# Side-chain changes in a nanobody against a RelE/ParE family toxin

The starting design was a 121-residue nanobody (VHH), modelled with its CDR loops spread over helices and a neighbouring strand of its target. That target was a type II toxin-antitoxin system RelE/ParE family toxin from Acetobacterium wieringae, possibly just one domain of it. All structures and binding outcomes here came from computation rather than measurement.

Target sequence: MYKIEFYCDQNGKEPVLQYLEELACKNDKDSRIKLNKIRDYMKILKEHGTRAGEPYVKHIEGEIWELRPLRDRILFVGWDGNRFIWSYVKI

Starting nanobody: QVQLQESGGGLVQAGGSLRLSCAASGRTSKIYNMGWFRQAPGTEREFVAAINVFFDNEYYADSVKGRFTISIDKAKNTVYLQMNSLKPEDTAVYYCAASRRMPRGAPYEYWGQGTQVTVSS

Computed backbone of the complex, before any changes:
């Protein structure tokens, strides 16, 4: 299994986890579905790494990979030699 | 609204093992992080280990990596700390903590009473 972490900036901010918290707080069906899809993609990445391939992961550049668990959100993952770092969420 | 009860502390010889338990009760829905902190006399409370219960991610202080293992029984709302290869410097009061926040760096809102762990040489 691959180790996965969440990026934390120099000020202690954790953009991916903050986004996931926003989803968790909304208490509607769409937000629950989105949160669960992101968890499922993380599980796939833990089990298979980038070998899961498309449609789950797409290579962008160097050690940076793109995940699109949601139609309107892009999550970026980097590999640092030991672990995947979920670093950013883009609309 | 959330109560945490630690158990499993005690006296153990260096090189020995202990297993701490922390049972959560009350309004435990949407607890996203549970963890362990410790405080020796005259020191600041320090982080030991945590688990994110939504993603099952485990986090450890460098001083305990490879020796301590955090785990959770979600059906019982109980988190465990398996402490192996104990050293005298592990002597402290161990506190269970819980957070409804997803960010790892967010403050923990709920705390147990603590359980004493004493490691003799």
């Amino acid at each position: 299994m691959y180790k996965i972490e969440f990026y934390c900036d120099q000020n202690g901010k954790e953009p991916v986890l903050q986004y996931l918290e926003e989803l968790a707080c909304k208490n509607d069906k769409d937000s629950r579905i989105k949160l669960n899809k992101i968890r499922d993609y993380m599980k796939i990445l833990k089990e298979h790494g980038t070998r899961a391939g498309e449609p789950y992961v797409k290579h962008i550049e160097g050690e940076i990979w793109e995940l699109r668990p949601l139609r309107d959100r892009i999550l970026f993952v980097g590999w640092d030699g030991n672990r995947f770092i979920w670093s950013y969420v883009k609309i | 609204q959330v109560q945490l009860q630690e158990s499993g502390g005690g006296l153990v010889q260096a090189g020995g093992s202990l297993r701490l338990s922390c049972a959560a009760s009350g309004r435990t829905s949407k607890i996203y992080n549970m963890g362990w902190f410790r405080q020796a006399p005259g020191t600041e409370r320090e982080f030991v280990a945590a688990i994110n219960v939504f993603f099952d991610n485990e986090y450890y202080a460098d001083s305990v990596k490879g020796r301590f293992t955090i785990s959770i029984d979600k059906a019982k709302n109980t988190v465990y700390l398996q402490m192996n290869s104990l050293k005298p410097e592990d002597t402290a009061v161990y506190y269970c903590a819980a957070s409804r926040r997803m960010p790892r760096g967010a403050p923990y809102e709920y705390w147990g009473q603590g359980t004493q762990v004493t490691v003799s040489s």

Numbering runs sequentially along each chain and follows no antibody scheme. In CDR1, the nanobody's K30 and Y32 met the target around A24. In CDR2, F54 lay against the target's helical residues L35 and R39, F55 sat among F6, L20, R39 and M42, and N57 and Y59 reached the strand carrying I4 and E5. In CDR3, R101, M102 and P103 gathered around the target's E21, while the backbone of R104 and G105 hydrogen-bonded to its loop residue E14.

Each round made one substitution in the baseline, the best design up to that point, and was compared with it.

## CDR1 and CDR3 near the target's A24

Round 1 made K30R in CDR1, which was predicted to be harmless but no help. The lysine had hydrogen-bonded to the target's N27 and to the backbone of A24. Arginine kept the positive charge and the A24 bond but let go of N27, suggesting that little depended on that link. The baseline kept K30.

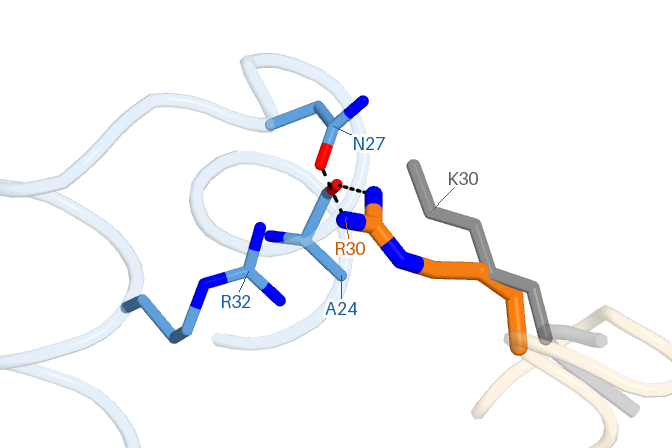
K30R beside the target's A24, N27 and R32, with the old side chain in gray, the new one in orange and target residues in blue. In every panel, a dashed line is a polar contact in that particular model; only those that persist from model to model count as bonds in the text.

In round 2, M102W in CDR3 left predicted binding about where it was. Methionine had rested on the target's L20, E21 and L35, with a backbone hydrogen bond to E21. Tryptophan preserved all of this and reached A24 too. Elsewhere, the nanobody's Y59 came off the target's E5, and G105 lost its bond to E14. The larger ring could evidently be accommodated, but those losses may have cancelled any benefit. M102 stayed.

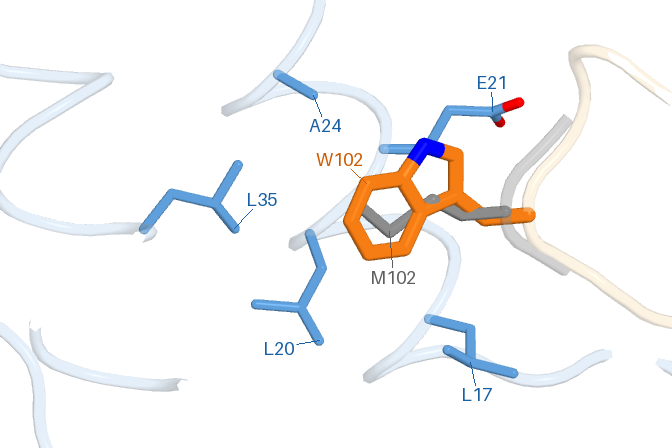
M102W with the target's L17, L20, E21, A24 and L35.

## CDR2 along the target's strand

N57Y, in round 3, was predicted neither to improve nor to impair binding. Asparagine had hydrogen-bonded to the target's K46 and the backbone of I4, whereas tyrosine lay across I4, E5 and F6.

The surrounding contacts shifted as well. The nanobody's F55 traded the target's F6 for I38, the D56 backbone bonded to K46, and R104 formed a salt bridge with E14, while the Y59 and G105 contacts disappeared. The even result suggested that the asparagine's hydrogen bonds were replaceable, although tyrosine was not carried forward.

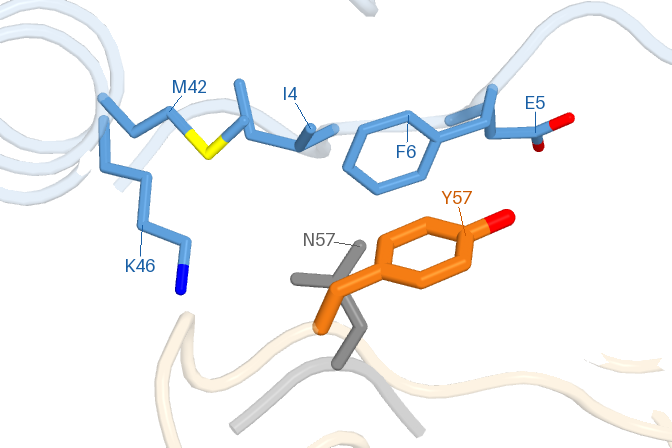
N57Y with the target's I4, E5, F6, M42 and K46.

Round 4 introduced Y59H, and the model rated this design more likely to bind. Tyrosine had leaned on the target's E5, but the smaller histidine made no consistent contact with the target. The gains appeared elsewhere in CDR2, where F54 picked up the target's N36 and F55 picked up I38. One possible reading is that removing bulk beside the strand let the loop settle better against the helix. H59 became part of the baseline.

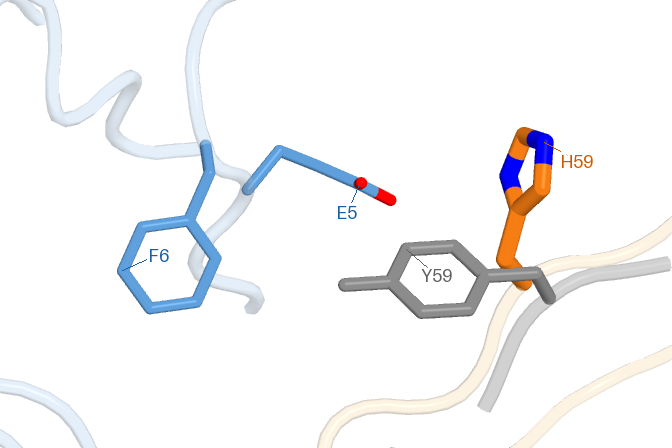
Y59H near the target's E5 and F6.

N57V followed in round 5 and was predicted to boost binding. In this baseline, the asparagine touched the target's F6 as well as hydrogen-bonding to K46 and the I4 backbone. Valine gave up the polar bonds and nestled against I4, F6 and M42, all hydrophobic. The gain came despite the loss of a salt bridge between the nanobody's R104 and the target's E5, and of the G105 bond to E14.

A compact nonpolar side chain probably suited this patch better than either an amide or the bulky tyrosine, which had not engaged M42. V57 was carried forward alongside H59.

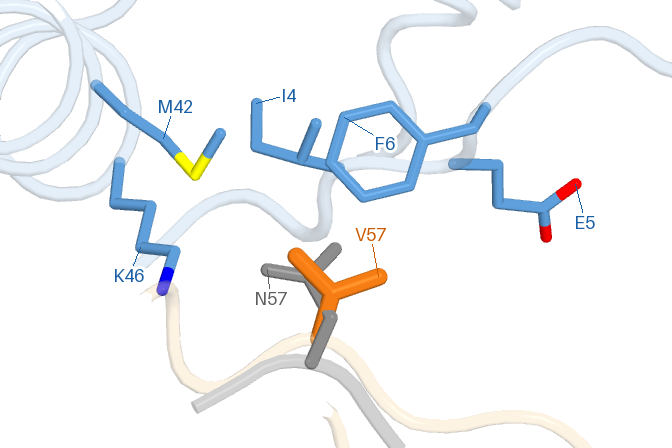
N57V with the target's I4, E5, F6, M42 and K46.

## CDR2 and CDR3 on the helices and the E14 loop

In round 6, F54L was predicted to diminish binding sharply. The phenylalanine ring had covered the target's L35, N36 and R39. Leucine lost that packing and made only a backbone hydrogen bond to R39, and over in CDR3, P103 slipped off the target's E21. Hydrophobicity alone seemed insufficient here, perhaps because a flat ring can lie along a helix surface and an arginine side chain in a way that leucine cannot. F54 was retained.

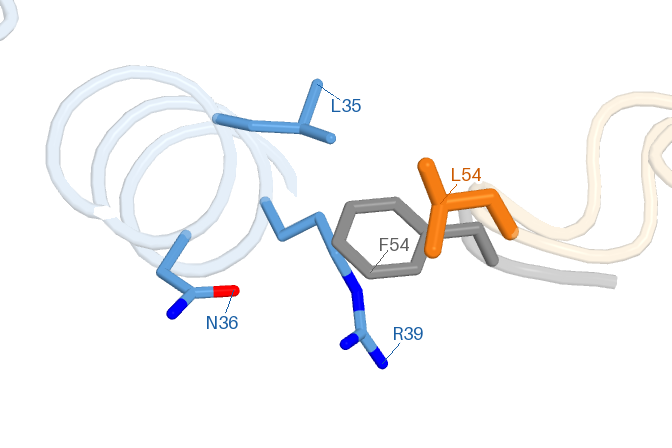
F54L against the target's L35, N36 and R39.

R104G, the CDR3 substitution in round 7, was predicted to destabilize the complex severely. The arginine's only steady contact in the baseline was a backbone hydrogen bond to the target's E14, which glycine could in principle also make. Yet the model could no longer place the nanobody with confidence. Glycine may have made the loop too flexible, or removed a useful positive charge near the target's acidic residues. The baseline kept R104.

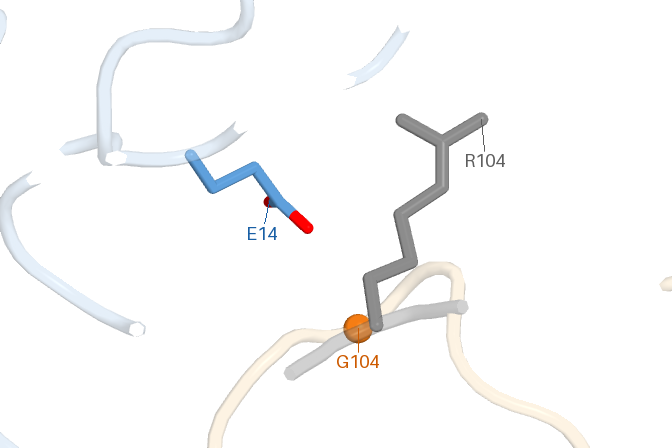
R104G beside the target's E14.

Round 8 tried F54W, which was predicted to impair binding. Tryptophan lay against the target's R39 and bonded to it through the backbone, but it missed L35 and N36, both of which phenylalanine had covered. Keeping an aromatic face on R39 may explain why it cost less than leucine. Of the residues tried, only phenylalanine spanned the whole patch, and it stayed.

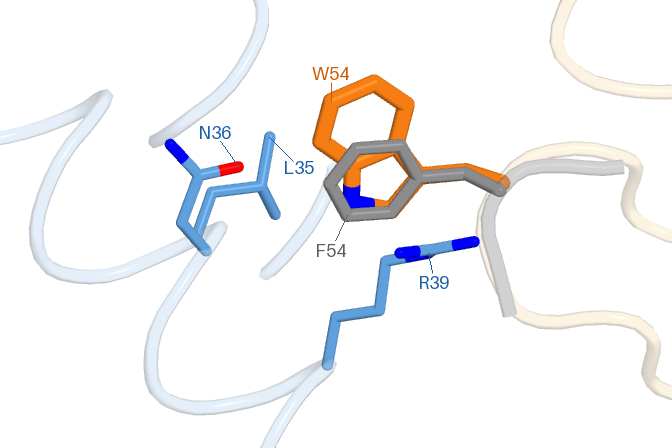
F54W against the target's L35, N36 and R39.

With F55W in round 9, the nanobody was far less likely to bind, by the model. F55 had occupied a largely hydrophobic pocket formed by the target's F6, L20, I38, R39 and M42, with its backbone bonded to K46. The tryptophan variant had no reliable docked position, so its contacts could not be read. The double ring was plausibly too large for such an enclosed site, and it was discarded.

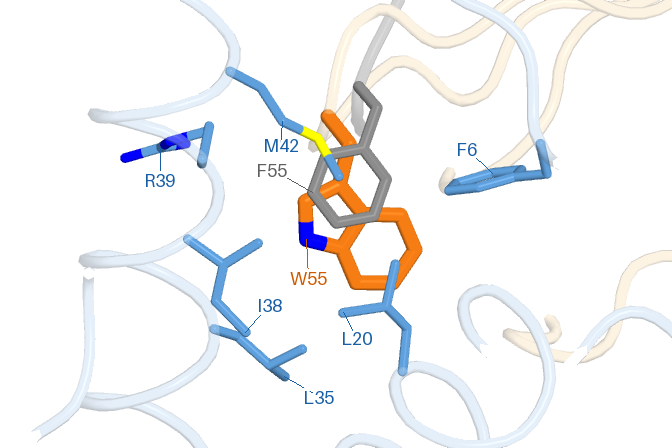
F55W with the target's F6, L20, L35, I38, R39 and M42.

Round 10 made R101P in CDR3, a substitution predicted to be very harmful. Arginine had both rested on the target's E21 and formed a salt bridge with it. With proline, the model found no convincing binding arrangement. Proline removes the charge, restricts the backbone and has no amide hydrogen to donate, so this round could not separate the lost salt bridge from a distorted loop. R101 remained.

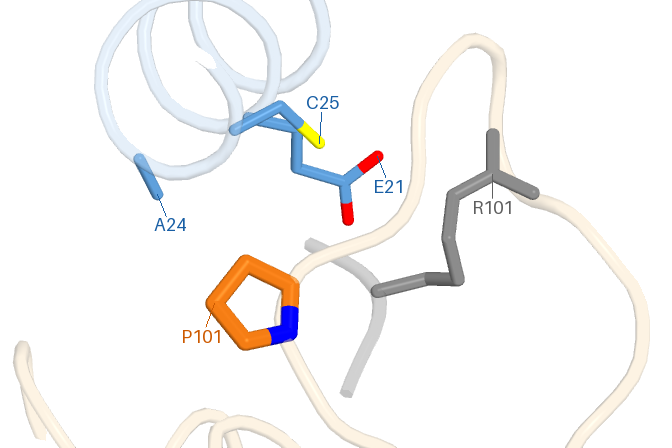
R101P near the target's E21, A24 and C25.

R104Y was predicted to diminish binding in round 11. Where arginine had made a backbone hydrogen bond to the target's E14, tyrosine only grazed that residue. It did less damage than glycine, which would fit a side chain helping to hold the loop's shape. Both replacements lacked a positive charge, however, and arginine probably suited the neighbourhood of E5 and E14 better. It was kept.

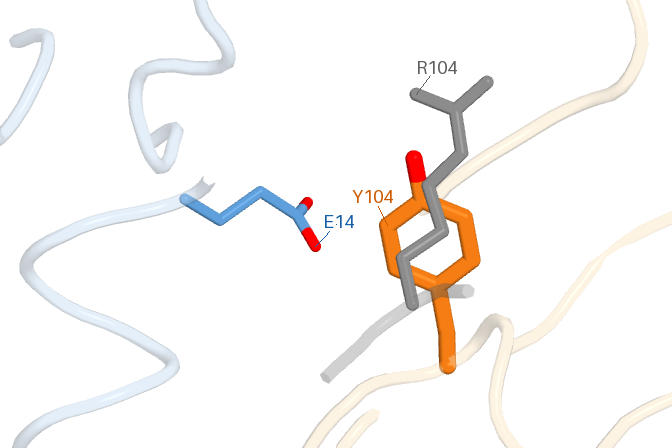
R104Y beside the target's E14.

For M102Y, in round 12, the prediction was a much less stable complex. Methionine by now lay on the target's L20, E21, A24 and L35, and kept its backbone bond to E21. The tyrosine variant could not be docked with any certainty. Size alone was a poor explanation, since tryptophan had been tolerated, albeit in an earlier baseline. Tyrosine's hydroxyl may have been badly placed on this mostly nonpolar surface, but there were no contacts to confirm that. M102 stayed.

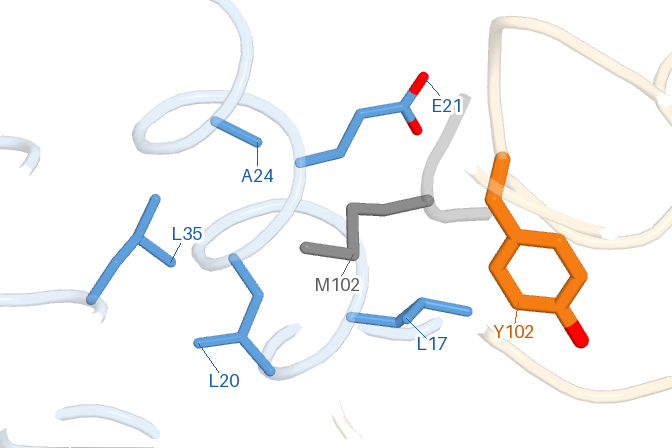
M102Y with the target's L17, L20, E21, A24 and L35.

## Around the target's hydrophobic pocket and L17

Round 13 brought F55L, which was predicted to be essentially harmless. Leucine held on to the target's F6, L20, R39 and M42 and to the backbone bond with K46, missing only I38. The nanobody's F54 lost the target's N36, while R104 gained contact with L17 and a hydrogen bond to the F6 backbone. Unlike the surface under F54, this pocket apparently did not require an aromatic ring. With no net gain, the baseline kept F55.

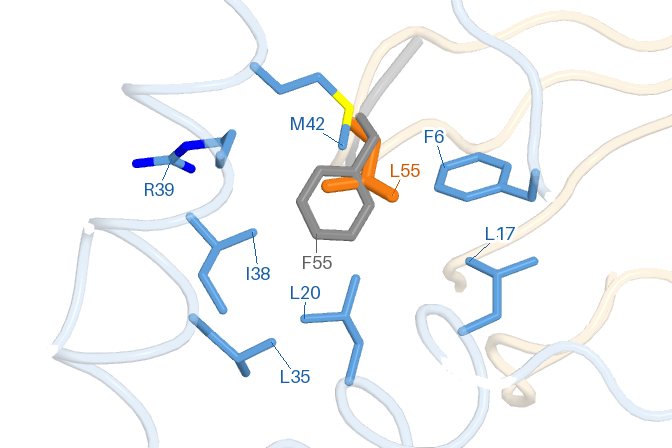
F55L with the target's F6, L17, L20, L35, I38, R39 and M42.

In round 14, N52S in CDR2 made the nanobody less likely to bind, according to the model. Asparagine had only brushed the target's L17, and serine had no lasting contact, so the main effects appeared indirect. The nanobody's F55 lost the target's F6 and I38, Y32 came off A24, and framework residue K65 moved close to the target's similarly charged R83. New contacts from R104 to L17 and the F6 backbone did not compensate. N52 may have been supporting the CDR2 shape that seated F55, and it was retained.

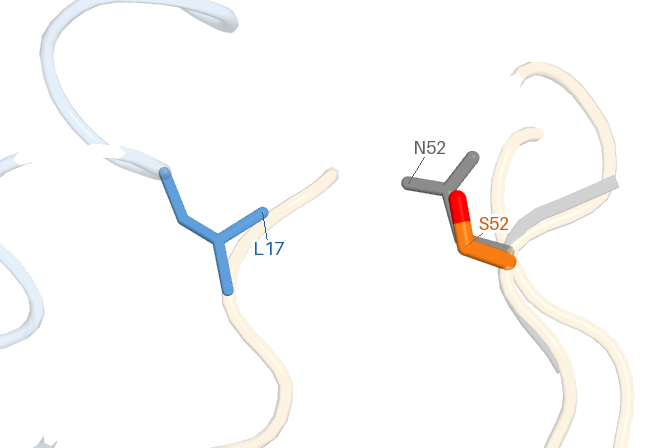
N52S near the target's L17.

F55I, in round 15, was predicted to impair binding heavily. In place of phenylalanine's fit among the target's F6, L20, I38, R39 and M42, the model gave no trustworthy arrangement of the complex. Isoleucine has the same atoms as the tolerated leucine, which pointed to shape as the problem. Its branch next to the backbone may have strained the loop or kept the side chain from reaching into the pocket. F55 stayed.

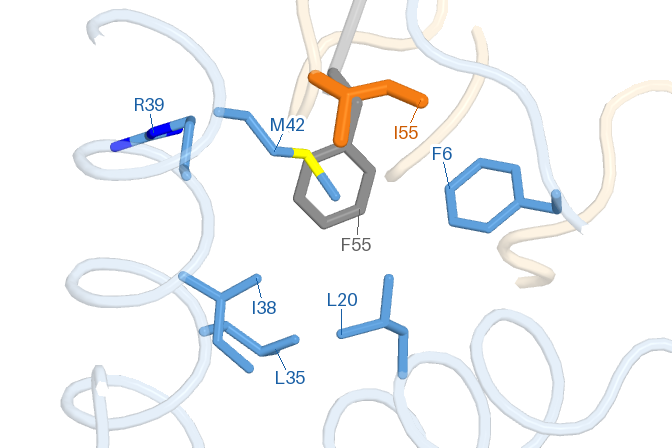
F55I with the target's F6, L20, L35, I38, R39 and M42.

Round 16 made P103R in CDR3, and this was predicted to improve binding. Proline had simply rested on the target's E21. Arginine kept that contact, added a backbone hydrogen bond to E21, lay along Q18, and reached the target's loop to form a salt bridge with E14 and a hydrogen bond to the G12 backbone. The nanobody's neighbouring R104 also gained contact with the target's L17. A long, positive side chain and a less constrained backbone both seemed to suit this acidic stretch. R103 joined the baseline.

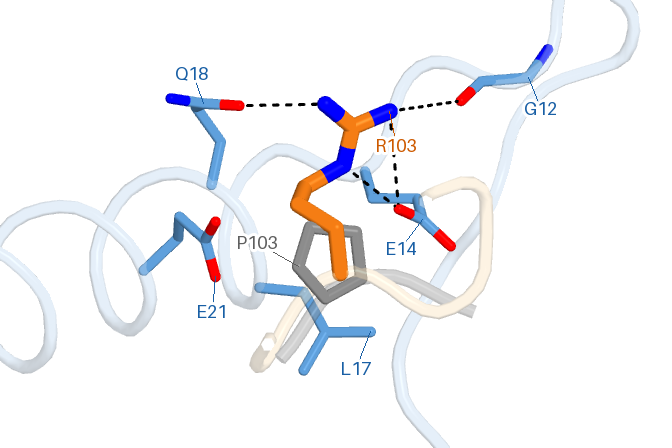
P103R with the target's G12, E14, L17, Q18 and E21.

## What this target wants from a binder

The best design combined Y59H, N57V and P103R. It was predicted to bind far better than the start, and the model was confident in its interface.

Final nanobody: QVQLQESGGGLVQAGGSLRLSCAASGRTSKIYNMGWFRQAPGTEREFVAAINVFFDVEHYADSVKGRFTISIDKAKNTVYLQMNSLKPEDTAVYYCAASRRMRRGAPYEYWGQGTQVTVSS

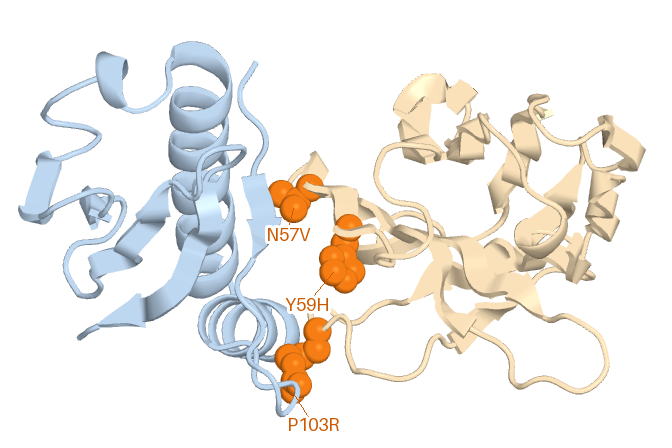
The whole final complex, with the target in pale blue, the nanobody in pale orange and the side chains that differ from the start as orange spheres.

The predictions favored closely fitted hydrophobic side chains in CDR2. Position 54 did best with phenylalanine across the target's L35, N36 and R39. Position 55 accepted phenylalanine or leucine in the pocket lined by the target's F6, L20 and M42, and position 57 preferred compact valine against I4, F6 and M42. Beside these, the model favored asparagine at 52, probably as loop support, and histidine at 59. In the final complex, H59 hydrogen-bonded to the target's E5, and the nanobody's E58 paired with the target's K3.

In CDR3, the predictions favored positive charge facing the target's glutamates. The final design paired R101 with E21, R103 with E14, and R104 with both E5 and E14. Among those arginines, M102 supplied a flexible nonpolar side chain for the target's L20 and A24.

The substitutions to avoid, by the model, were serine at 52, leucine or tryptophan at 54, isoleucine or tryptophan at 55, proline at 101, tyrosine at 102, and glycine or tyrosine at 104. Extra bulk alone brought no predicted gain, and even residues with few direct contacts, such as the nanobody's N52, could be costly to replace.